The starting design was a 64-residue minibinder whose two helices lay against a mostly helical face of an archaeal nucleoside 2-deoxyribosyltransferase. The structures and binding changes described here were all computed, not measured.

Target sequence: MGKIRKIYVAGPLCTEENRKFLEKIDKICKEFGFDTFLPHKDAGLYKELKDIDRISKRDVEELYICDAMIGVLNGICVGAGTAWEMGYAQALGKKVVGLKTDRKINESISDISAVIAGAVKIVESIDELKKELEQLKEVMD

Starting design: SLEEIQKALEEIAELVLEVMKEKAKLLDKTDDPEEKKEIEQEMEFDYAFFFAHHKELQELMEKQ

In silico complex, binder last:
Amino acid sequence: MGKIRKIYVAGPLCTEENRKFLEKIDKICKEFGFDTFLPHKDAGLYKELKDIDRISKRDVEELYICDAMIGVLNGICVGAGTAWEMGYAQALGKKVVGLKTDRKINESISDISAVIAGAVKIVESIDELKKELEQLKEVMD
Amino acid sequence: SLEEIQKALEEIAELVLEVMKEKAKLLDKTDDPEEKKEIEQEMEFDYAFFFAHHKELQELMEKQ
């Protein structure tokens, strides 16, 4: 009996490039055999501020159910929504993996990643992420 | 405990707000009006998600 079956995939959603990157991570998780929750696909992409409450309710419910979380940390700073989700998952005792491919964490001092880096494992490439997924897959069964 | 979760989220929220202040300073240095508008819109939605998540957790805690 595996402990990890479903992965919450979070990160920036503002640009098409952001969304495509998250979709790539989601596809990789599925190729390893995990179910996933991808907010902009499964709960919907916001178009107006009025969408946020509905989407947030779904996101928080699904994060509670998911066994693990991947948080994409690319960008100048971590998005407040993603940081909240990572903090919640960590407090619930779930496995949380951060992924930052655009700069090394210890080179970006304006990031809040130092606080997050103390709490969660951060990988800096997709290859490293795949190694983490392989370890999680061994628990899945 | 829920109390420990709430405290952890508050600490993360304080740090995120500091980082968003630094992002706002960077925004002030941005000259391209369209790029500036996109950054402002991203920040608005990001804050909205943060507050909505926080409210949702409070509601879940009240149902206990």

Binder helix 1 ran past target Y88, G87, A83 and I112, while helix 2 covered target I52, S56, V60 and W84. Each design was compared with its parent, the best design up to that point.

The first design was F49D+A52G+H54Q, in helix 2. F49 had touched target Y46, I52 and I55, the A52 backbone had hydrogen-bonded to target S56, and H54 had grazed target W84. It was predicted to bind better and became the parent. D49 met target G81, G52 made little contact, and Q54 hydrogen-bonded to W84. That bond may have helped, although no swap was tested alone.

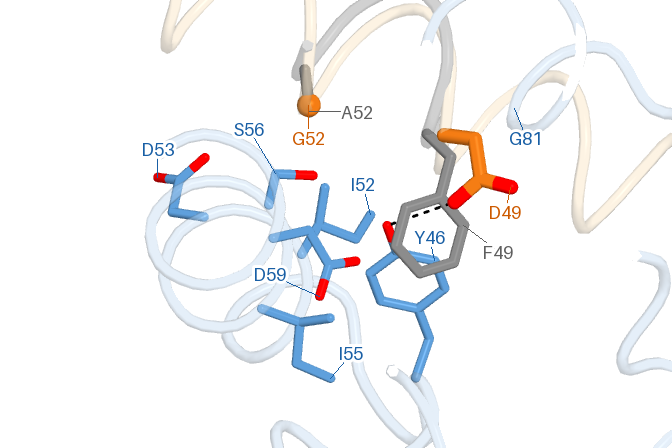
F49D+A52G near target Y46, I52, S56 and G81, with old side chains gray, new ones orange and target residues blue. These views use one predicted model apiece and draw its polar contacts as dashes; the text counts only contacts that most of the models share.

I12V+A48I altered a helix 1 residue lying against target W84, G87 and Y88, and a helix 2 residue against target Y46 and I52. The modelled interface bound worse, and the parent stayed. Both positions kept their partners, but binder H53 lost its hydrogen bond to target S56. The shorter valine may also have fitted less snugly.

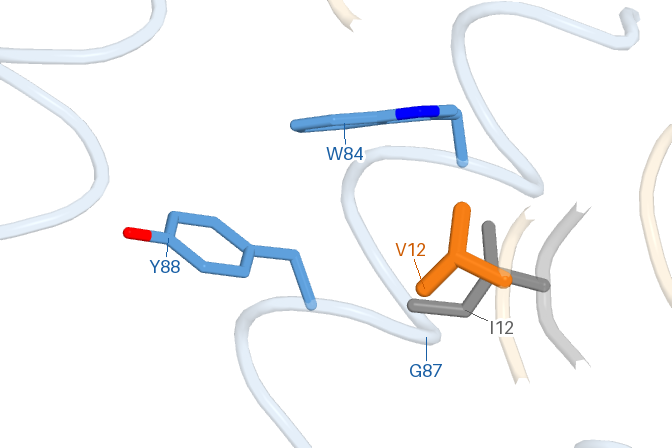
I12V beside target W84, G87 and Y88.

In K7R+I12A+E56Q, K7 had lacked a steady contact, I12 had rested by target W84 and Y88, and E56 had touched target K57 and V60. The combination was computed to be unfavorable and was dropped. The binder could not be placed reliably, so contacts offered no explanation.

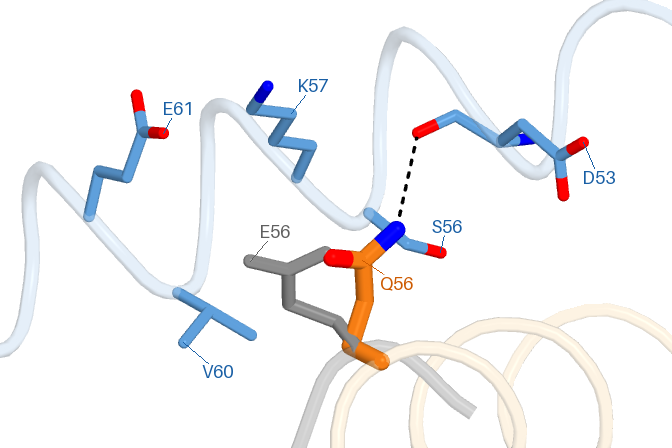
E56Q with target K57, V60 and E61.

V16A+K23R+H53K came next. V16 had touched target A80 and W84, K23 had touched target C77, and H53 had hydrogen-bonded to target S56 and E85. Predicted affinity was about unchanged, and the parent was retained. A16 lost steady contact, R23 stayed against C77, and K53 formed salt bridges with target D59 and E85. Gains and losses may have cancelled.

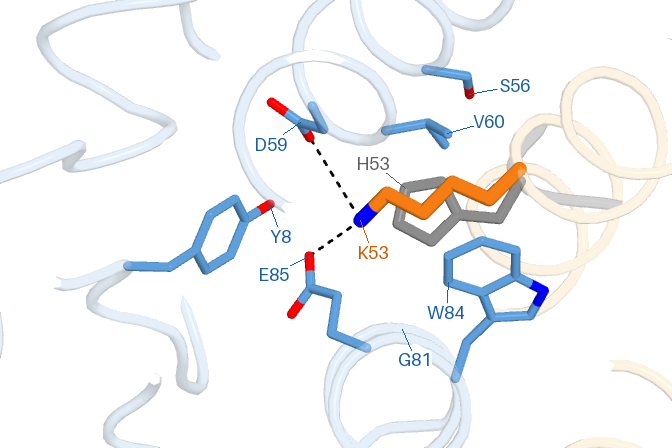
H53K among target S56, D59, W84 and E85.

H53K alone replaced the same hydrogen-bonding histidine. It was predicted to be a poorer binder and was not kept. The lysine again paired with target D59 and E85 but made no hydrogen bond to target S56. Charge pairing apparently could not substitute for the compact polar ring.

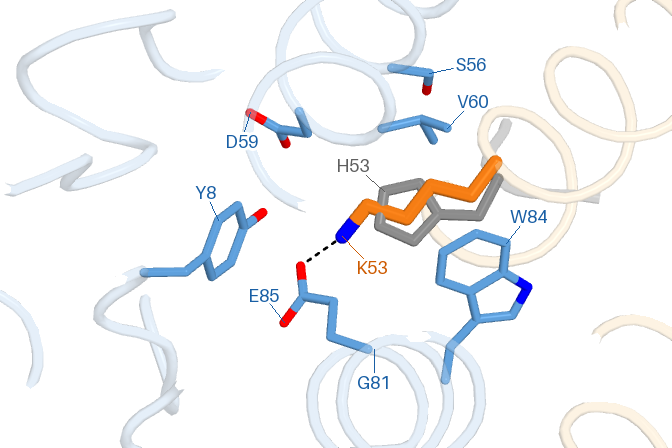
H53K near target D59, V60 and E85.

L26A+E42D shortened L26, which had brushed target I76, N106 and I109, and E42, which had touched target C14. The interface was expected to bind worse, so the parent stood. No dependable bound arrangement emerged, leaving the cause unresolved.

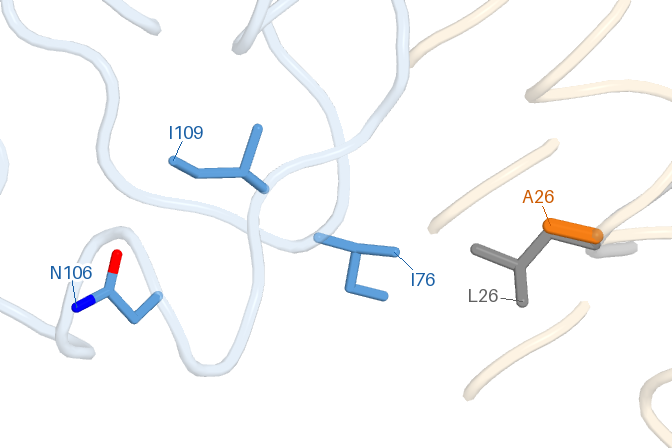
L26A with target I76, N106 and I109.

E18D+E22N shortened two helix 1 glutamates that had touched target I112, with E22 also reaching target I109. The pair was predicted to favor binding and was carried forward. D18 only skimmed target D111, while N22 hydrogen-bonded to it. A neutral amide plausibly suited this acidic neighbor better than a carboxylate did.

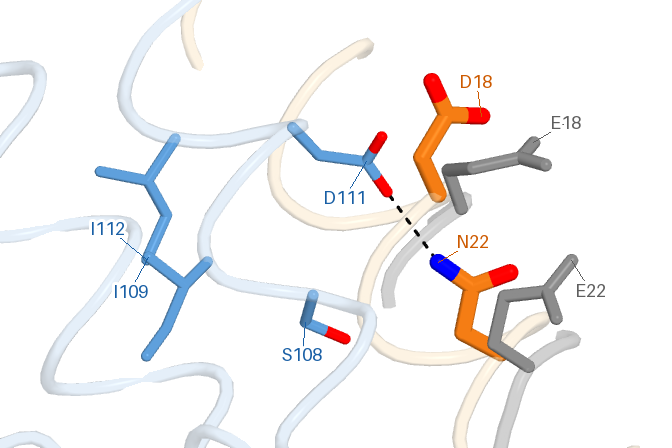
E18D+E22N beside target I109, D111 and I112.

I12A alone trimmed the side chain that had spanned target W84, G87 and Y88. Predicted affinity fell sharply, and the swap was discarded. A12 touched only W84, and binder N22 lost its bond to target D111. Glycine has no side chain, so G87 probably leaves a hollow that isoleucine fills and alanine cannot.

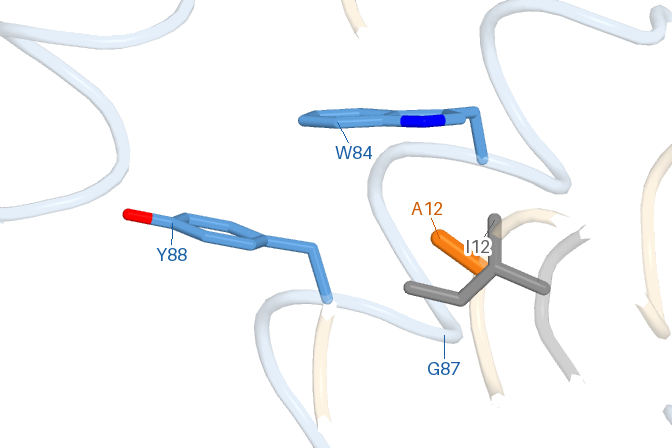
I12A against target W84, G87 and Y88.

I12A+A48I+H53K combined that truncation with swaps at A48, beside target Y46 and I52, and H53, bonded to target S56 and E85. It was predicted to be a far poorer binder and was set aside. A12 lost target G87, I48 touched only I52, and K53 paired with E85. The larger residues evidently did not compensate for the missing isoleucine.

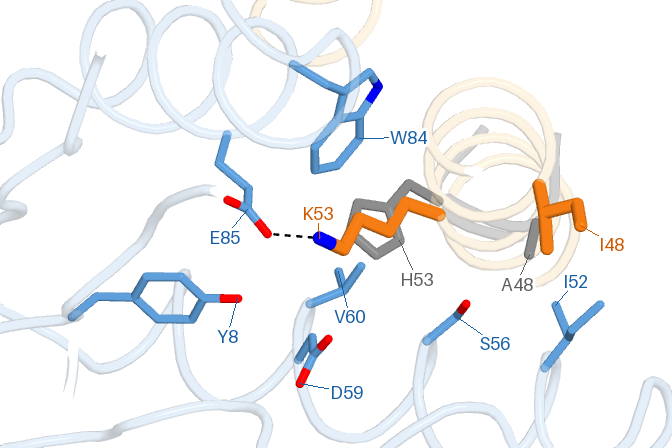
A48I+H53K near target I52, W84 and E85.

In L15I+V16L+A48M, L15 had contacted target A83, I112 and V115, V16 target A80, A83 and W84, and A48 target Y46 and I52. The modelled interface bound much worse, and the parent remained. The binder's position was uncertain. Although all the swaps were hydrophobic, their shapes may have fitted poorly.

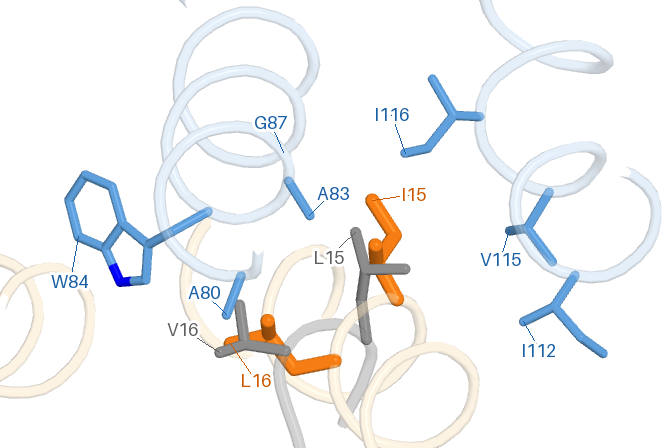
L15I+V16L with target A80, A83, W84 and V115.

L60F changed a residue near the end of helix 2 that had made no steady target contact. It was computed to be favorable and entered the parent. The ring reached target V60, E61 and Y64, probably extending the interface onto surface that leucine had left uncovered.

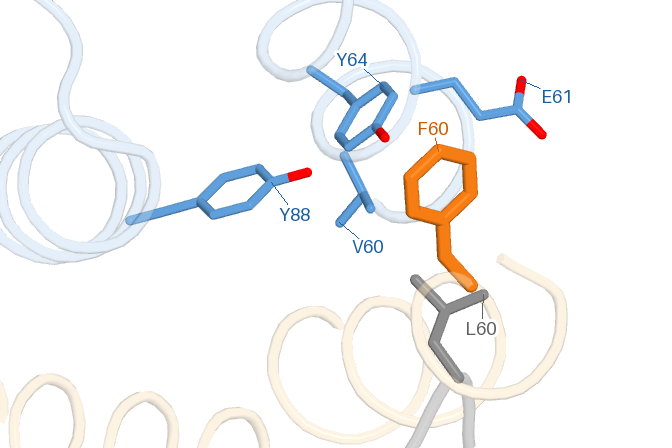
L60F beside target V60, E61 and Y64.

In E38P+D49E+F50L, E38 had lacked steady contact, D49 had hydrogen-bonded to target Y46, and F50 had lain against target W84. Expected affinity dropped greatly, and the design was abandoned. P38 made no steady contact, L50 touched target A80 and W84, and E49 lost the hydrogen bond while approaching target D59 and E85. Charge repulsion, a proline-disrupted helix or the lost aromatic ring could each have contributed.

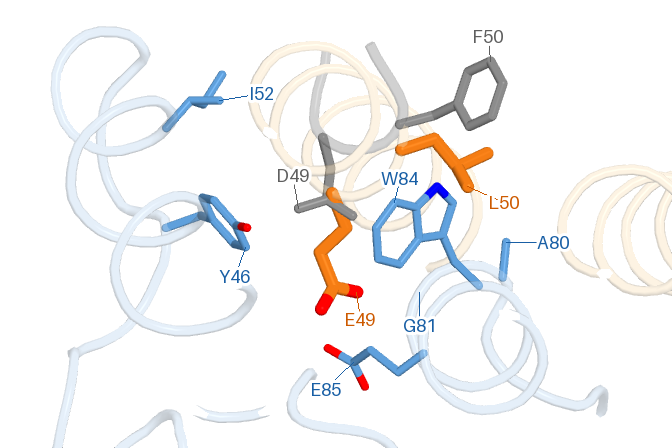
D49E+F50L among target Y46, A80, W84 and E85.

L15E+E38D replaced the leucine against target A83, I112 and V115, along with the non-contacting E38. It was predicted to be a much poorer binder and was not adopted. E15 hydrogen-bonded to target S113 but gave up the nonpolar contacts, while D38 remained unengaged. A charge probably suited this hydrophobic patch badly.

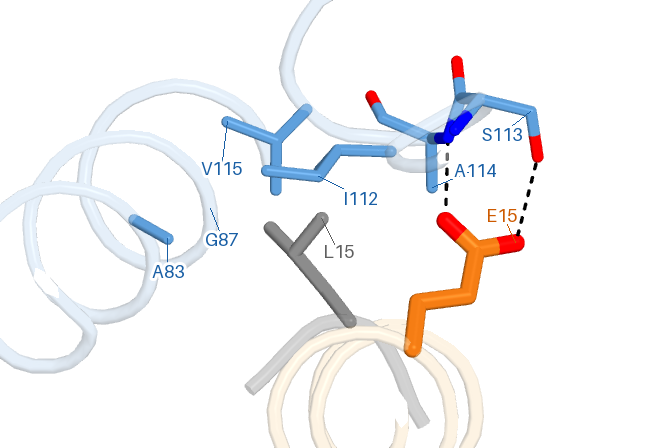
L15E near target A83, I112, S113 and V115.

E11Y+L15F changed the same leucine and E11, which had lacked a steady partner. The interface was predicted to bind better, and this design became the parent. Y11 met target Q90 and A91, and F15 nestled among target A83, M86, G87, Q90, V115, I116 and A119. Binder D18 also gained hydrogen bonds to target S113 and the backbone of A114 and V115. The rings likely covered more nonpolar surface, though their contributions were not separated.

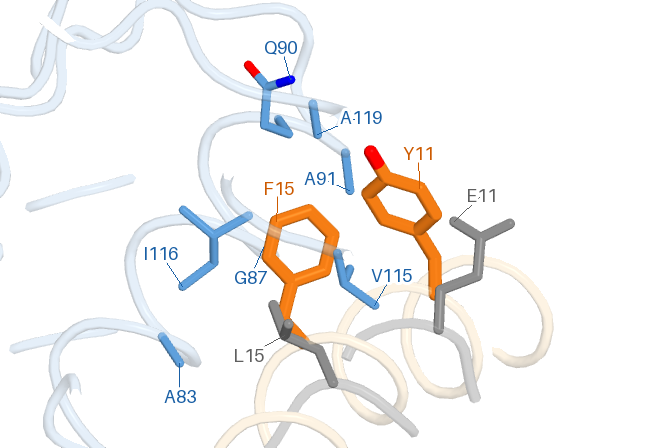
E11Y+L15F with target A83, Q90, A91, V115 and A119.

I12A+V16A+H53K removed bulk from I12 and V16, both against target W84, and replaced H53, now hydrogen-bonded to target S56 and D59. It was computed to be strongly unfavorable and was dropped. A12 lost target G87, A16 touched target A80 and W84, and K53 traded the hydrogen bonds for a salt bridge with target E85. Binder D18 lost its bonds to the target backbone, suggesting that helix 1 had shifted.

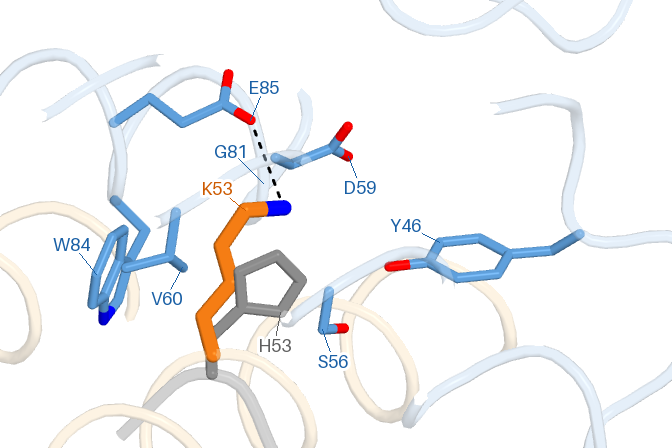
H53K beside target S56, D59 and E85.

I12A+H53K left V16 intact while again replacing the residues by target G87 and S56. Predicted affinity decreased steeply, and the parent was kept. A12 retained the isoleucine's neighbors, presumably with less coverage, and K53 again paired with target E85 in place of the histidine's hydrogen bonds.

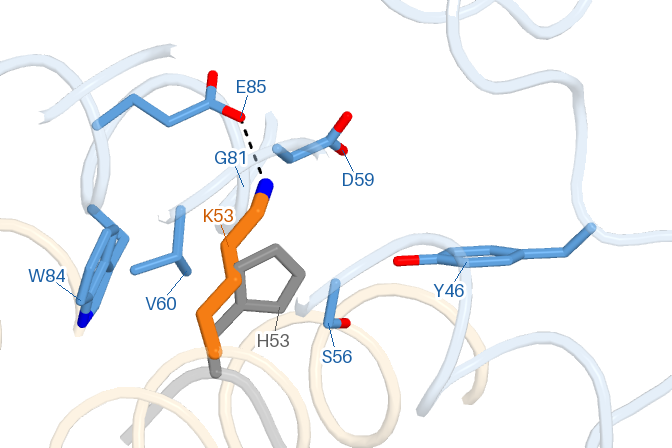
H53K among target S56, V60, W84 and E85.

H53M put a nonpolar chain where histidine had bonded to target S56 and D59. It was predicted to be a far poorer binder and was discarded. M53 touched target S56, D59, V60 and W84 without hydrogen-bonding, suggesting that filling this polar site was not enough.

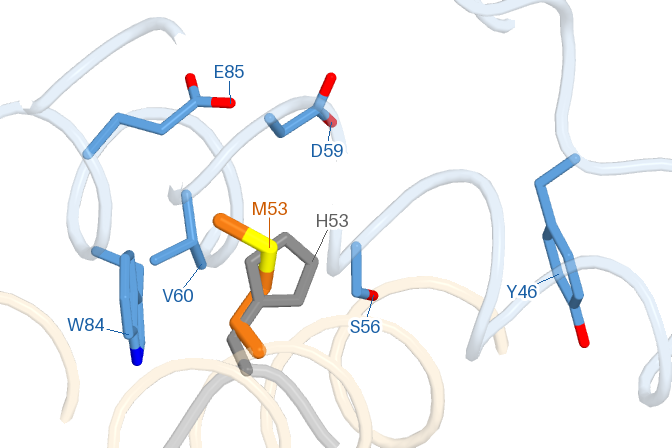
H53M near target S56, D59, V60 and W84.

In L26K+Q54N, L26 had rested against target I76 and C77, and Q54 had hydrogen-bonded to target W84. The modelled interface bound worse, and the parent stayed. N54 kept the bond, while K26 bonded to the backbone of target I76 and S110 and paired with target D111. These exposed polar contacts may not have repaid the lost hydrophobic packing.

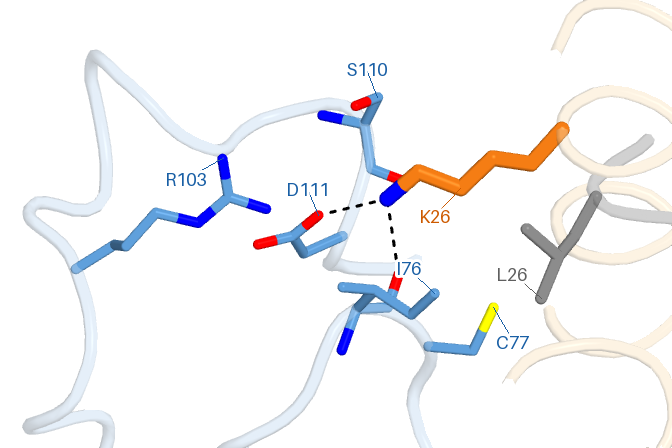
L26K with target I76, C77, S110 and D111.

The best design overall carried E11Y+L15F+E18D+E22N+F49D+A52G+H54Q+L60F. It was predicted to bind far better than the starting design, and its interface was modelled with confidence.

Final design: SLEEIQKALEYIAEFVLDVMKNKAKLLDKTDDPEEKKEIEQEMEFDYADFFGHQKELQEFMEKQ

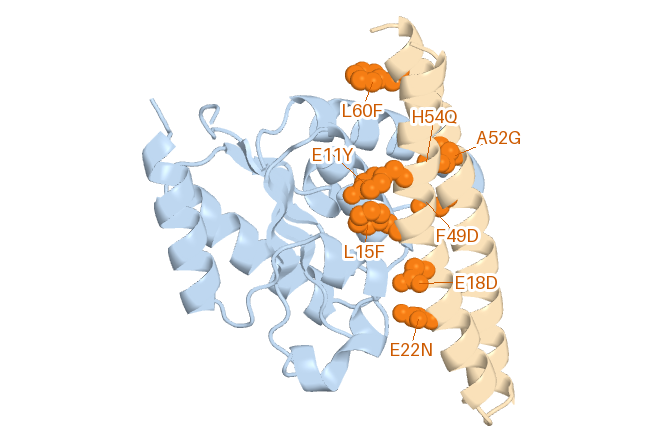
The final complex, with the target pale blue, the binder pale orange and side chains that differ from the start as orange spheres.

For this target, the predictions favored a hydrophobic face on helix 1 and well-placed polar groups on helix 2. Swaps tested alone supported isoleucine at binder position 12 over target G87, histidine at 53 by target S56 and D59, and phenylalanine at 60 against target Y64. Swaps made in groups supported aromatics at binder 11 and 15, short polar residues at 18 and 22, and aspartate at 49 with glycine at 52 and glutamine at 54. The predictions argued against shrinking I12 or replacing H53 with lysine or methionine and, less directly, against charge at 15, a longer acid at 49 or loss of leucine at 26.